Researcher: The target is BolA protein from Pseudomonadota, possibly a single domain of it. The site spans helices, a strand and adjoining loops.

Target sequence: MNKHLDTKNKIEQILLTWGATKVTVTDNSHLHVGHEGAKSGGGHFAVWVQSPEFNGLSRIKSHRLVYQQLNQLFTSGAIHALEVDATS

Starting antibody Fv: VH: QVQLVQSGAEVKKPGASVKVSCKASGYTFADSYINWMRQAPGQGLEWMGWIDPYDGETTYADKFQGRVTFTLDTSISTAYMELSRLRSDDTAVYYCARLNLKPLEENYAKWGQGTLVTVSS VL: DVVMTQSPLSLPVTLGQPASISCRSSQSLQKGNGRIWFHWYLQKPGQSPQLLIYLVSRRGWGVPDRFSGSGSGTDFTLKISRVEAEDVGVYYCMQDQEDPYTFGQGTKLEIK

The predicted pose of the binder on its target:
């Protein structure tokens, strides 16, 4: 089983369950081979997420809401790096 | 490698303005906020605010609201801080920095070398 | 504003001995199970600040493993297991969770 595909699906499920109206996840792990963090086995992902929860927030606060929802995946090591695009 | 290179030291009279530049390299300029801090001689660090190069949004600490302006020239990956109506207690080293770390990324905090601004009559 | 209070403000240490610096925030930086946006910086003499520890306990790039951070809520600690001459400087705690971003007063570490 490709663990990065499983992680990608978990990211989508968690964010949609949280209340995002649209989620797109891209596995970018192939672009970051050789980085020190990549030796931990975690993936590099990009997520585009739309949610009314971002309304009125600065870009950094919007990104931090996303990090908060996904914190268990960072803690488990399933996500090594995450790029976020958050729109309301 | 990430670098932030600031403009050189300046000497100003009270009432003047100063504009400090901060040229970024080694990363995509729009990906991280540029924060501005200052440090008066022998004192601690004071946050002045940030600018988001992605869309130009700014936040200024209340103490500096109305006297400081952050601007950008994205064509040369450079941020600017302009402080007006200078007073002697604005004498400090001014820093630009990337402070806002993403979890577990190789993007990490990096400060410019600092710019001494001396305000004396 | 979140006030960051460091203790001690002056820390003379014998070479090779451990050191510990405390920082207390005036309000909790803990947001449920989320990340705690609390960091430690070292400003060596004549230099700009350098990231030492981020997100409470993670070492910055190139930071030796004799440095460790811990804490939660309002109470945070930086430890140096064996102080070396290159560790001299002023240590600042910092939070960037709430605007304005705020720093502790600094702890000056010196070799005695």
């Amino acid at each position: 089983m490709n663990k990065h595909l499983d992680t990608k699906n978990k990211i989508e499920q968690i964010l949609l369950t949280w209340g995002a109206t649209k989620v797109t996840v891209t596995d970018n792990s192939h672009l970051h081979v050789g980085h020190e963090g990549a030796k931990s086995g975690g993936g590099h992902f990009a997520v585009w997420v739309q949610s009314p929860e971002f309304n009125g927030l600065s870009r950094i606060k919007s990104h931090r809401l996303v990090y908060q929802q996904l914190n268990q995946l960072f803690t488990s090591g399933a996500i090594h790096a995450l790029e976020v695009d958050a729109t309301s | 490698q990430v670098q932030l290179v600031q403009s050189g030291a300046e000497v100003k009279k009270p009432g003047a303005s100063v504009k400090v530049s901060c040229k970024a390299s080694g990363y995509t300029f729009a990906d991280s906020y540029i924060n501005w801090m200052r440090q008066a001689p022998g004192q601690g660090l004071e946050w002045m605010g940030w600018i988001d190069p992605y869309d130009g949004e700014t936040t200024y600490a209340d103490k500096f609201q109305g006297r400081v302006t952050f601007t950008l020239d994205t064509s040369i990956s450079t941020a600017y801080m302009e402080l007006s109506r200078l007073r002697s207690d604005d004498t400090a080293v001014y820093y630009c920095a990337r402070l806002n770390l993403k979890p577990l990324e190789e993007n990490y905090a990096k400060w410019g070398q600092g710019t001494l601004v001396t305000v004396s009559s | 504003d979140v006030v960051m209070t460091q203790s001690p403000l002056s820390l003379p240490v014998t070479l090779g001995q451990p050191a510990s610096i405390s920082c207390r925030s005036s309000q909790s930086l803990q947001k449920g199970n989320g990340r705690i946006w609390f960091h430690w910086y070292l400003q060596k003499p004549g230099q700009s600040p350098q990231l030492l520890i981020y997100l409470v306990s993670r070492r910055g790039w190139g930071v030796p493993d004799r440095f460790s951070g811990s804490g939660s809520g309002t109470d945070f600690t930086l430890k140096i297991s064996r102080v070396e001459a290159e560790d001299v400087g002023v240590y600042y705690c910092m939070q960037d969770q709430e605007d304005p971003y705020t720093f502790g007063q600094g702890t000056k570490l010196e070799i005695k």

How does the Fv sit there?

Modeller: Every structure and binding effect here, however plausible, is computed rather than measured. Binder residues carry HC or LC, for heavy or light chain, and all others are the target's, with numbering sequential along each chain. HC Asp52 forms a salt bridge with Arg59, and LC Asp96 another with Arg64. LC Trp37 lies against Arg64 and Tyr67, while HC Leu104 and LC Arg35 meet Phe74.

Researcher: How does binding shift, if at all, with proline in place of HC Glu106?

Modeller: Predicted binding hardly shifts. This CDR-H3 glutamate only grazes Glu36, and proline finds no lasting partner. The LC Gln97 backbone gains a hydrogen bond to Lys61, but the starting design remains the running best.

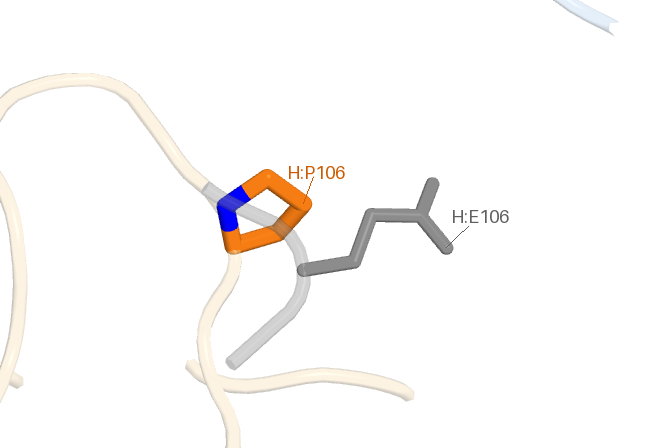
Proline in place of HC Glu106, with the old binder overlaid on the new pose: old side chains are gray, new ones orange and target residues blue, though none is near enough to appear here. Only one of the repeated predictions is pictured each time, with dashes for its possible hydrogen bonds; some don't hold up in repeat predictions, and the text doesn't count them.

Researcher: What are aspartate in place of HC Glu105, lysine in place of LC Arg35 and glycine in place of LC Asp96 likely to do?

Modeller: Greatly diminish predicted binding. No reliable pose emerges. Glycine cannot keep the CDR-L3 salt bridge to Arg64, a plausible cause, though the three mutations cannot be separated.

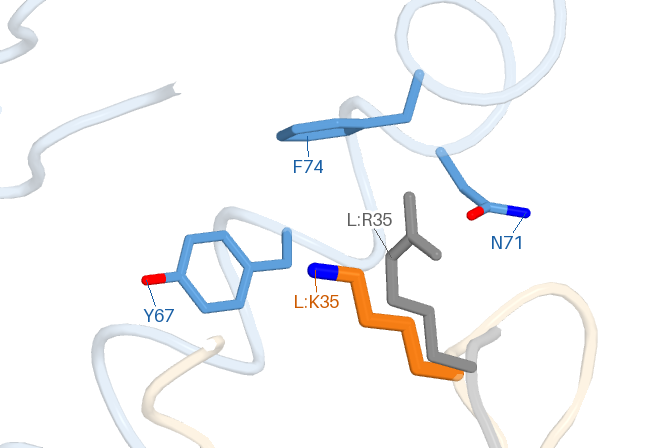
Lysine in place of LC Arg35, overlaid on the earlier pose beside Tyr67, Asn71 and Phe74.

Researcher: Which way does affinity move with tryptophan in place of both HC Asp52 and LC Asp96, and tyrosine in place of HC Glu106?

Modeller: Sharply downward in the prediction, with no dependable placement of the Fv. Both aspartates that pair with target arginines give way to bulky neutral rings, so lost charge and crowding may each contribute.

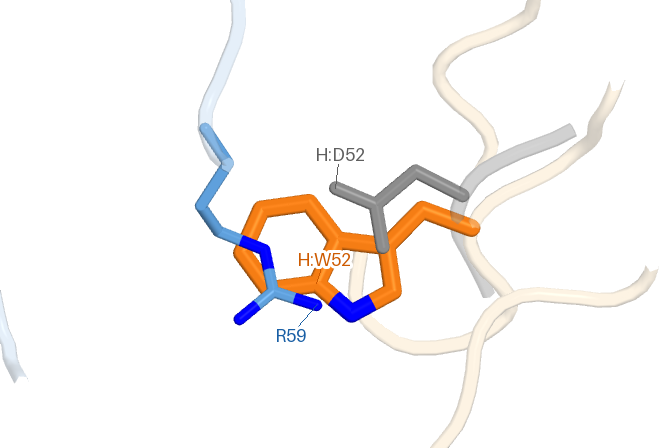
Tryptophan in place of HC Asp52, overlaid on the earlier pose beside Arg59.

Researcher: Is lysine in place of both HC Glu106 and LC Arg35, with serine in place of LC Trp37, a gain or a loss?

Modeller: A large predicted loss, and the pose is again uncertain. Serine is probably too small to cover Arg64 and Tyr67 as the framework tryptophan does, although the lysines may share the blame.

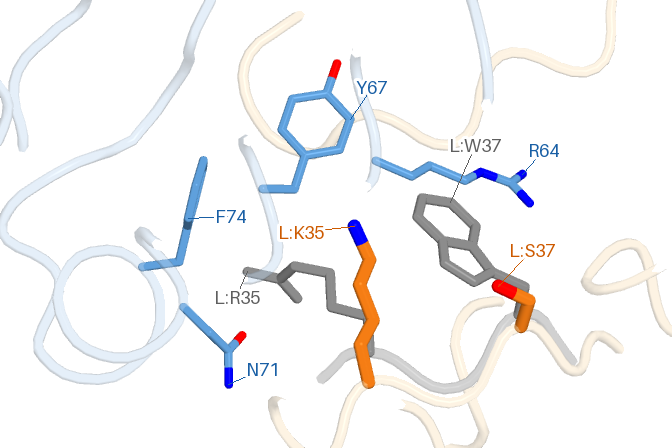
Lysine in place of LC Arg35 and serine in place of LC Trp37, overlaid on the earlier pose with Arg64, Tyr67, Asn71 and Phe74.

Researcher: Could glutamate in place of LC Lys31 and methionine in place of LC Arg35 weaken the interaction?

Modeller: Unlikely; they are predicted to strengthen it, and both enter the running best. In CDR-L1, the glutamate only brushes Gln68, as lysine does. Where arginine meets just Phe74, methionine nestles against Tyr67, Asn71 and Phe74. A flexible, nonpolar chain seems to suit this aromatic patch, though this round does not isolate it.

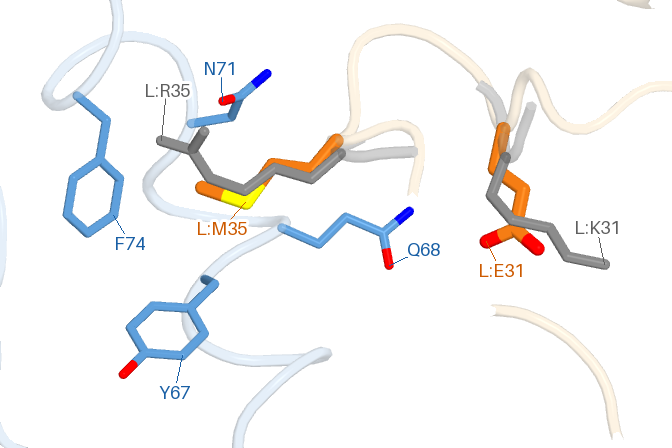
Methionine in place of LC Arg35 and glutamate in place of LC Lys31, with Tyr67, Gln68, Asn71 and Phe74.

Researcher: How does binding shift with arginine in place of HC Lys102 and methionine in place of HC Leu104?

Modeller: Modelled binding stays about level, so neither is kept. Arginine preserves the salt bridge to Glu83, and methionine the nonpolar contact with Phe74.

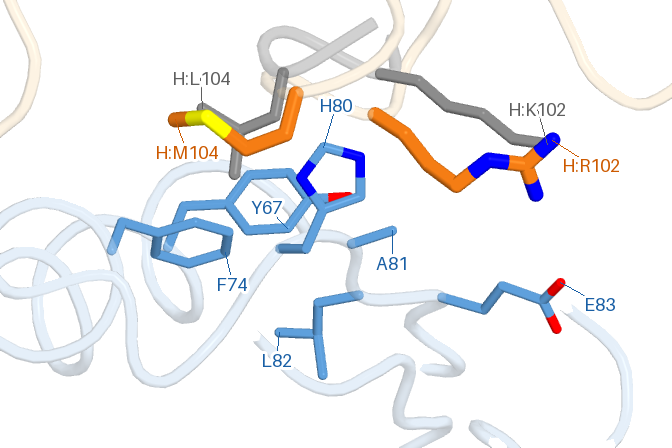
Methionine in place of HC Leu104 and arginine in place of HC Lys102, with Tyr67, Phe74, Leu82 and Glu83.

Researcher: What is isoleucine in place of HC Pro103 likely to do?

Modeller: Enhance predicted binding, and it carries forward. Proline rests on Tyr67, whereas isoleucine leans on Glu83. New backbone hydrogen bonds link HC Leu101 to His63 and HC Lys102 to Tyr67, although HC Glu57 slips off Ser58. Removing proline's ring may let CDR-H3 settle more closely.

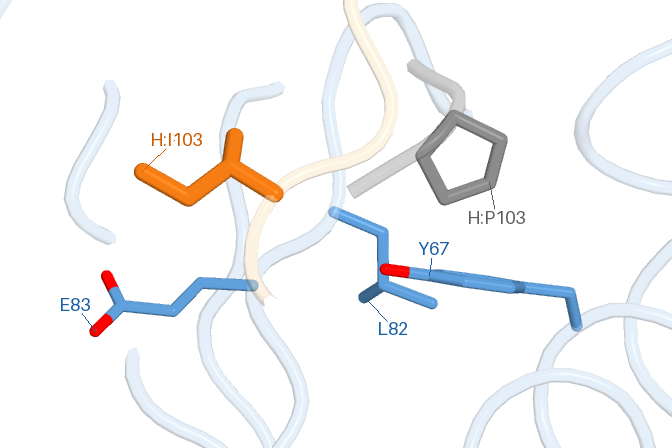
Isoleucine in place of HC Pro103, with the old binder overlaid on the new pose near Tyr67, Leu82 and Glu83.

Researcher: Which way does affinity move with aspartate in place of HC Tyr54?

Modeller: Computed affinity essentially stays put, so tyrosine remains. Both residues lie against Arg59 from CDR-H2, and aspartate adds a salt bridge. HC Asp52 loses its snug fit on that arginine, which may offset the gain.

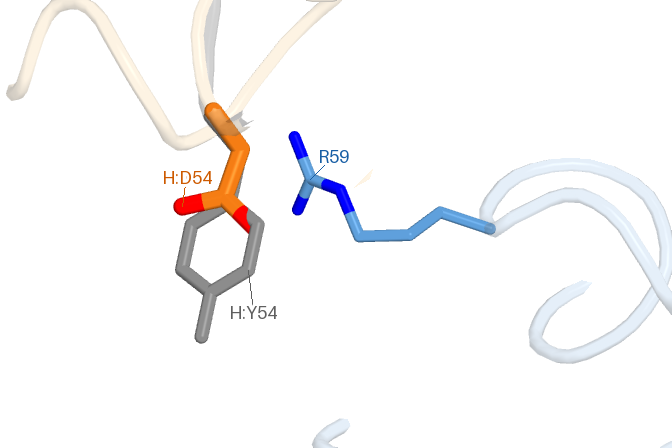
Aspartate in place of HC Tyr54, beside Arg59.

Researcher: Are serine in place of HC Glu105, proline in place of HC Glu106 and phenylalanine in place of LC Tyr54 a gain or a loss?

Modeller: A predicted gain, and all three join the running best. Serine fits against Ala81, which glutamate scarcely reaches. Proline rests on His80, giving up a hydrogen bond to it and a contact with Glu36. Neither ring at LC position 54, in CDR-L2, holds a target contact. Elsewhere, HC Tyr33 bonds to Arg64, HC Trp50 meets Ile60, and the HC Ile103 backbone bonds to Tyr67. Proline alone is neutral in the first round, so any benefit from it presumably depends on context.

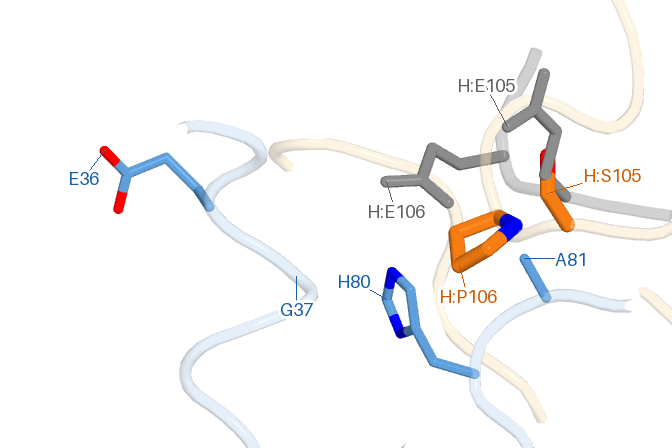
Proline in place of HC Glu106 and serine in place of HC Glu105, with Glu36, Gly37, His80 and Ala81.

Researcher: Could histidine in place of HC Lys102 weaken the interaction?

Modeller: Yes, it is predicted to weaken it greatly. Lysine forms a salt bridge with Glu83, lies along Glu83 and Val84, and pairs backbones with Val84. Histidine retains only the backbone bond to Tyr67. Since arginine is tolerated earlier, length and positive charge appear to matter.

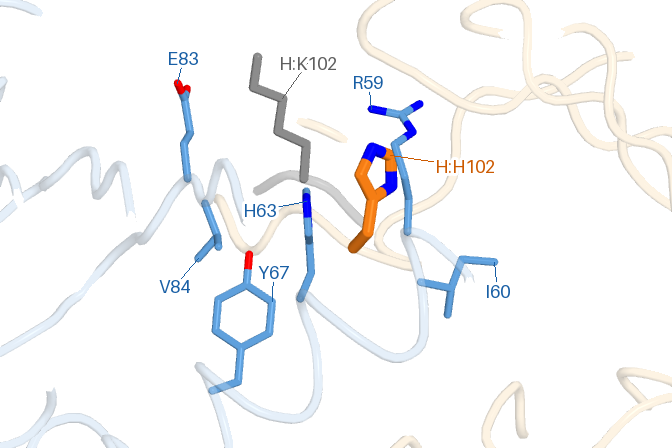
Histidine in place of HC Lys102, with Tyr67, Glu83 and Val84.

Researcher: How does binding shift with glutamate in place of HC Tyr54, serine in place of HC Glu57 and histidine in place of LC Met35?

Modeller: Far downward, as modelled. Glutamate adds a salt bridge to Arg59, histidine adds hydrogen bonds to Asn71 and the Tyr67 backbone, and serine loses a faint touch on Ser58. HC Tyr33 switches from Arg64 to Arg59 and Ile60, HC Trp50 leaves Ile60, and HC Ile103 loses its Tyr67 bond. These mixed changes do not clearly explain so large a drop.

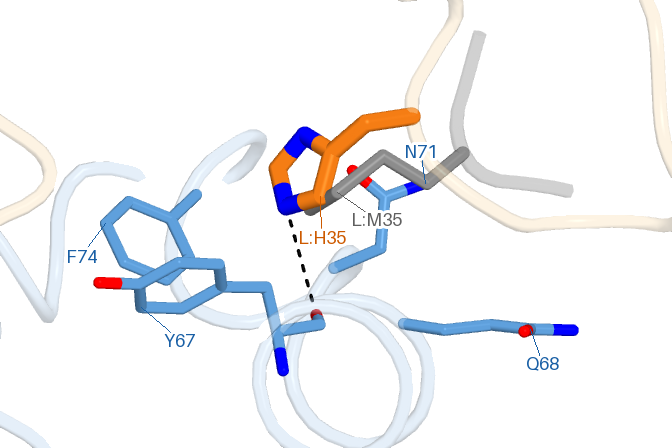
Histidine in place of LC Met35, with Tyr67, Gln68, Asn71 and Phe74.

Researcher: What are arginine in place of HC Leu101 and methionine in place of both HC Lys102 and LC Trp61 likely to do?

Modeller: Severely diminish expected binding. Arginine loses leucine's fit against Arg59, Ile60 and His63, perhaps repelled by nearby positive charge. HC Met102 takes over that patch, and the Glu83 salt bridge disappears. In the framework, LC Met61 meets Glu36 instead of Gly37. No single mutation can be blamed.

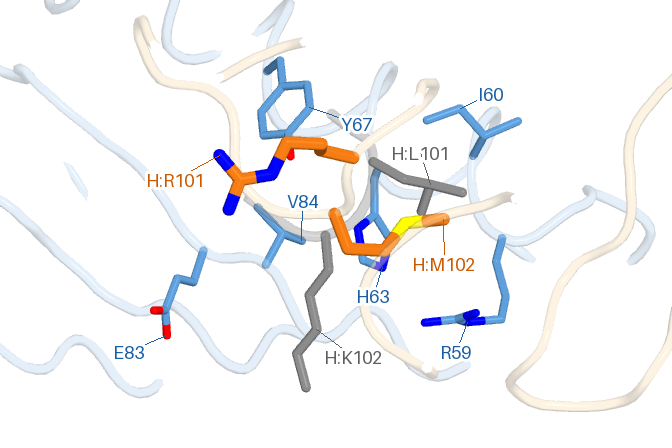
Methionine in place of HC Lys102 and arginine in place of HC Leu101, with Arg59, Ile60, His63 and Glu83.

Researcher: Which way does affinity move with leucine in place of LC Met35?

Modeller: Downward, by prediction. Leucine keeps Tyr67 and Asn71 but misses Phe74, and HC Ile103 loses its Tyr67 bond. Methionine's longer, unbranched chain probably spans the patch better.

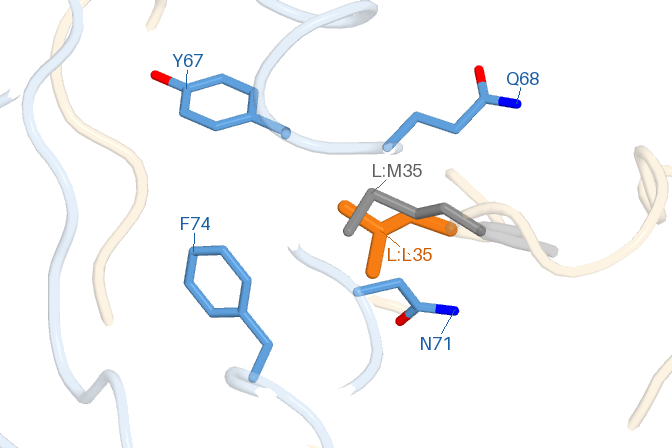
Leucine in place of LC Met35, with Tyr67, Gln68, Asn71 and Phe74.

Researcher: Is histidine in place of HC Leu104 a gain or a loss?

Modeller: A large computed loss. Leucine sits against Tyr67 and Phe74 and pairs backbones with Leu82. Histidine moves to Ala81 and, though still bonding to the Leu82 backbone, leaves both rings. Its polarity likely suits them poorly.

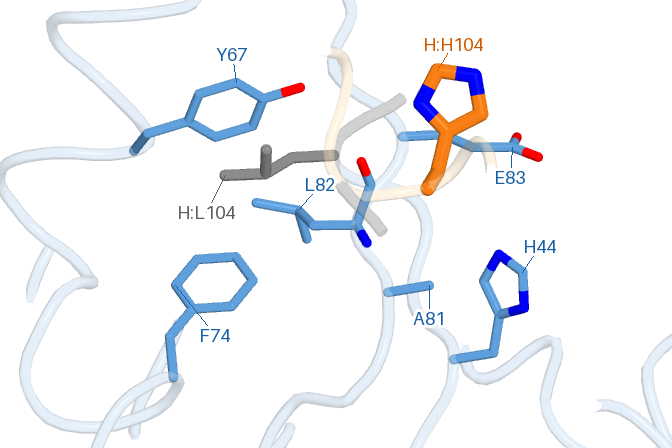
Histidine in place of HC Leu104, with Tyr67, Phe74, Ala81 and Leu82.

Researcher: Could isoleucine in place of HC Leu101 and aspartate in place of LC Asn33 weaken the interaction?

Modeller: Yes, the prediction is weaker binding. Isoleucine keeps Arg59 and Ile60 but trades close packing with His63 for a backbone hydrogen bond. Aspartate merely skims Gln68, where asparagine sits closely. Other links go too, including the bond from LC Arg58 to the Phe74 backbone. Either mutation could be responsible.

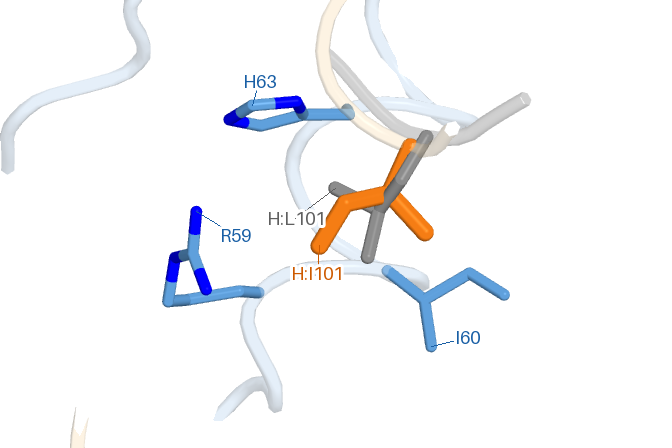
Isoleucine in place of HC Leu101, with Arg59, Ile60 and His63.

Researcher: How does binding shift with aspartate in place of HC Glu57 and methionine in place of HC Leu104?

Modeller: Predicted binding shifts downward. Either acid only grazes Ser58, and methionine reproduces leucine's contacts. Apart from HC Ile103 losing its Tyr67 bond, the contacts offer little explanation.

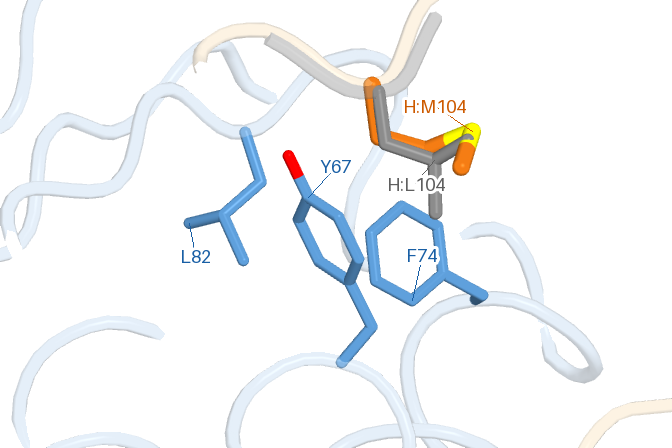
Methionine in place of HC Leu104, with Tyr67, Phe74 and Leu82.

Researcher: Which design is best overall?

Modeller: The running best from round nine, with a confidently modelled interface and far better predicted binding than the start. It carries HC Ile103, HC Ser105, HC Pro106, LC Glu31, LC Met35 and LC Phe54.

Final design: VH: QVQLVQSGAEVKKPGASVKVSCKASGYTFADSYINWMRQAPGQGLEWMGWIDPYDGETTYADKFQGRVTFTLDTSISTAYMELSRLRSDDTAVYYCARLNLKILSPNYAKWGQGTLVTVSS VL: DVVMTQSPLSLPVTLGQPASISCRSSQSLQEGNGMIWFHWYLQKPGQSPQLLIFLVSRRGWGVPDRFSGSGSGTDFTLKISRVEAEDVGVYYCMQDQEDPYTFGQGTKLEIK

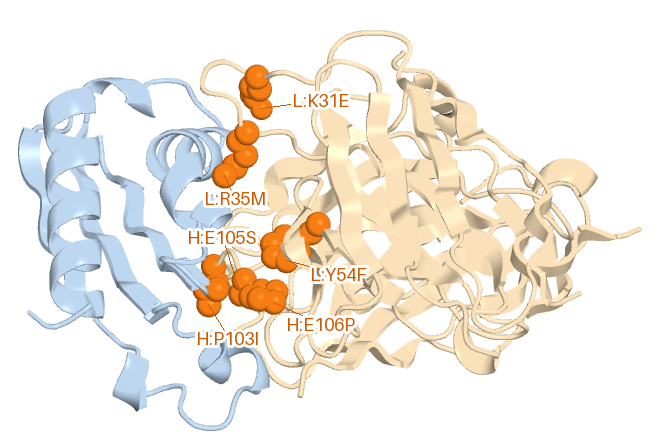
The whole final complex, with the target pale blue, the binder pale orange and side chains that differ from the start as orange spheres.

Researcher: What does this target want from a binder?

Modeller: The predictions favor nonpolar cover for its helical face: HC Leu104 and LC Met35 on Tyr67 and Phe74, LC Trp37 on Arg64 and Tyr67, and HC Leu101 around Ile60. They favor complementary charges, with a long, positive side chain at HC position 102 for Glu83, and probably HC Asp52 and LC Asp96 for Arg59 and Arg64, though those aspartates change only alongside other mutations.

They also favor a CDR-H3 whose backbone bonds to Tyr67, Leu82 and Val84, with isoleucine over proline at HC position 103 and perhaps compact residues beside Ala81 and His80. They argue against histidine at HC positions 102 or 104, against leucine at LC position 35, and against assuming that an extra salt bridge to Arg59 will help.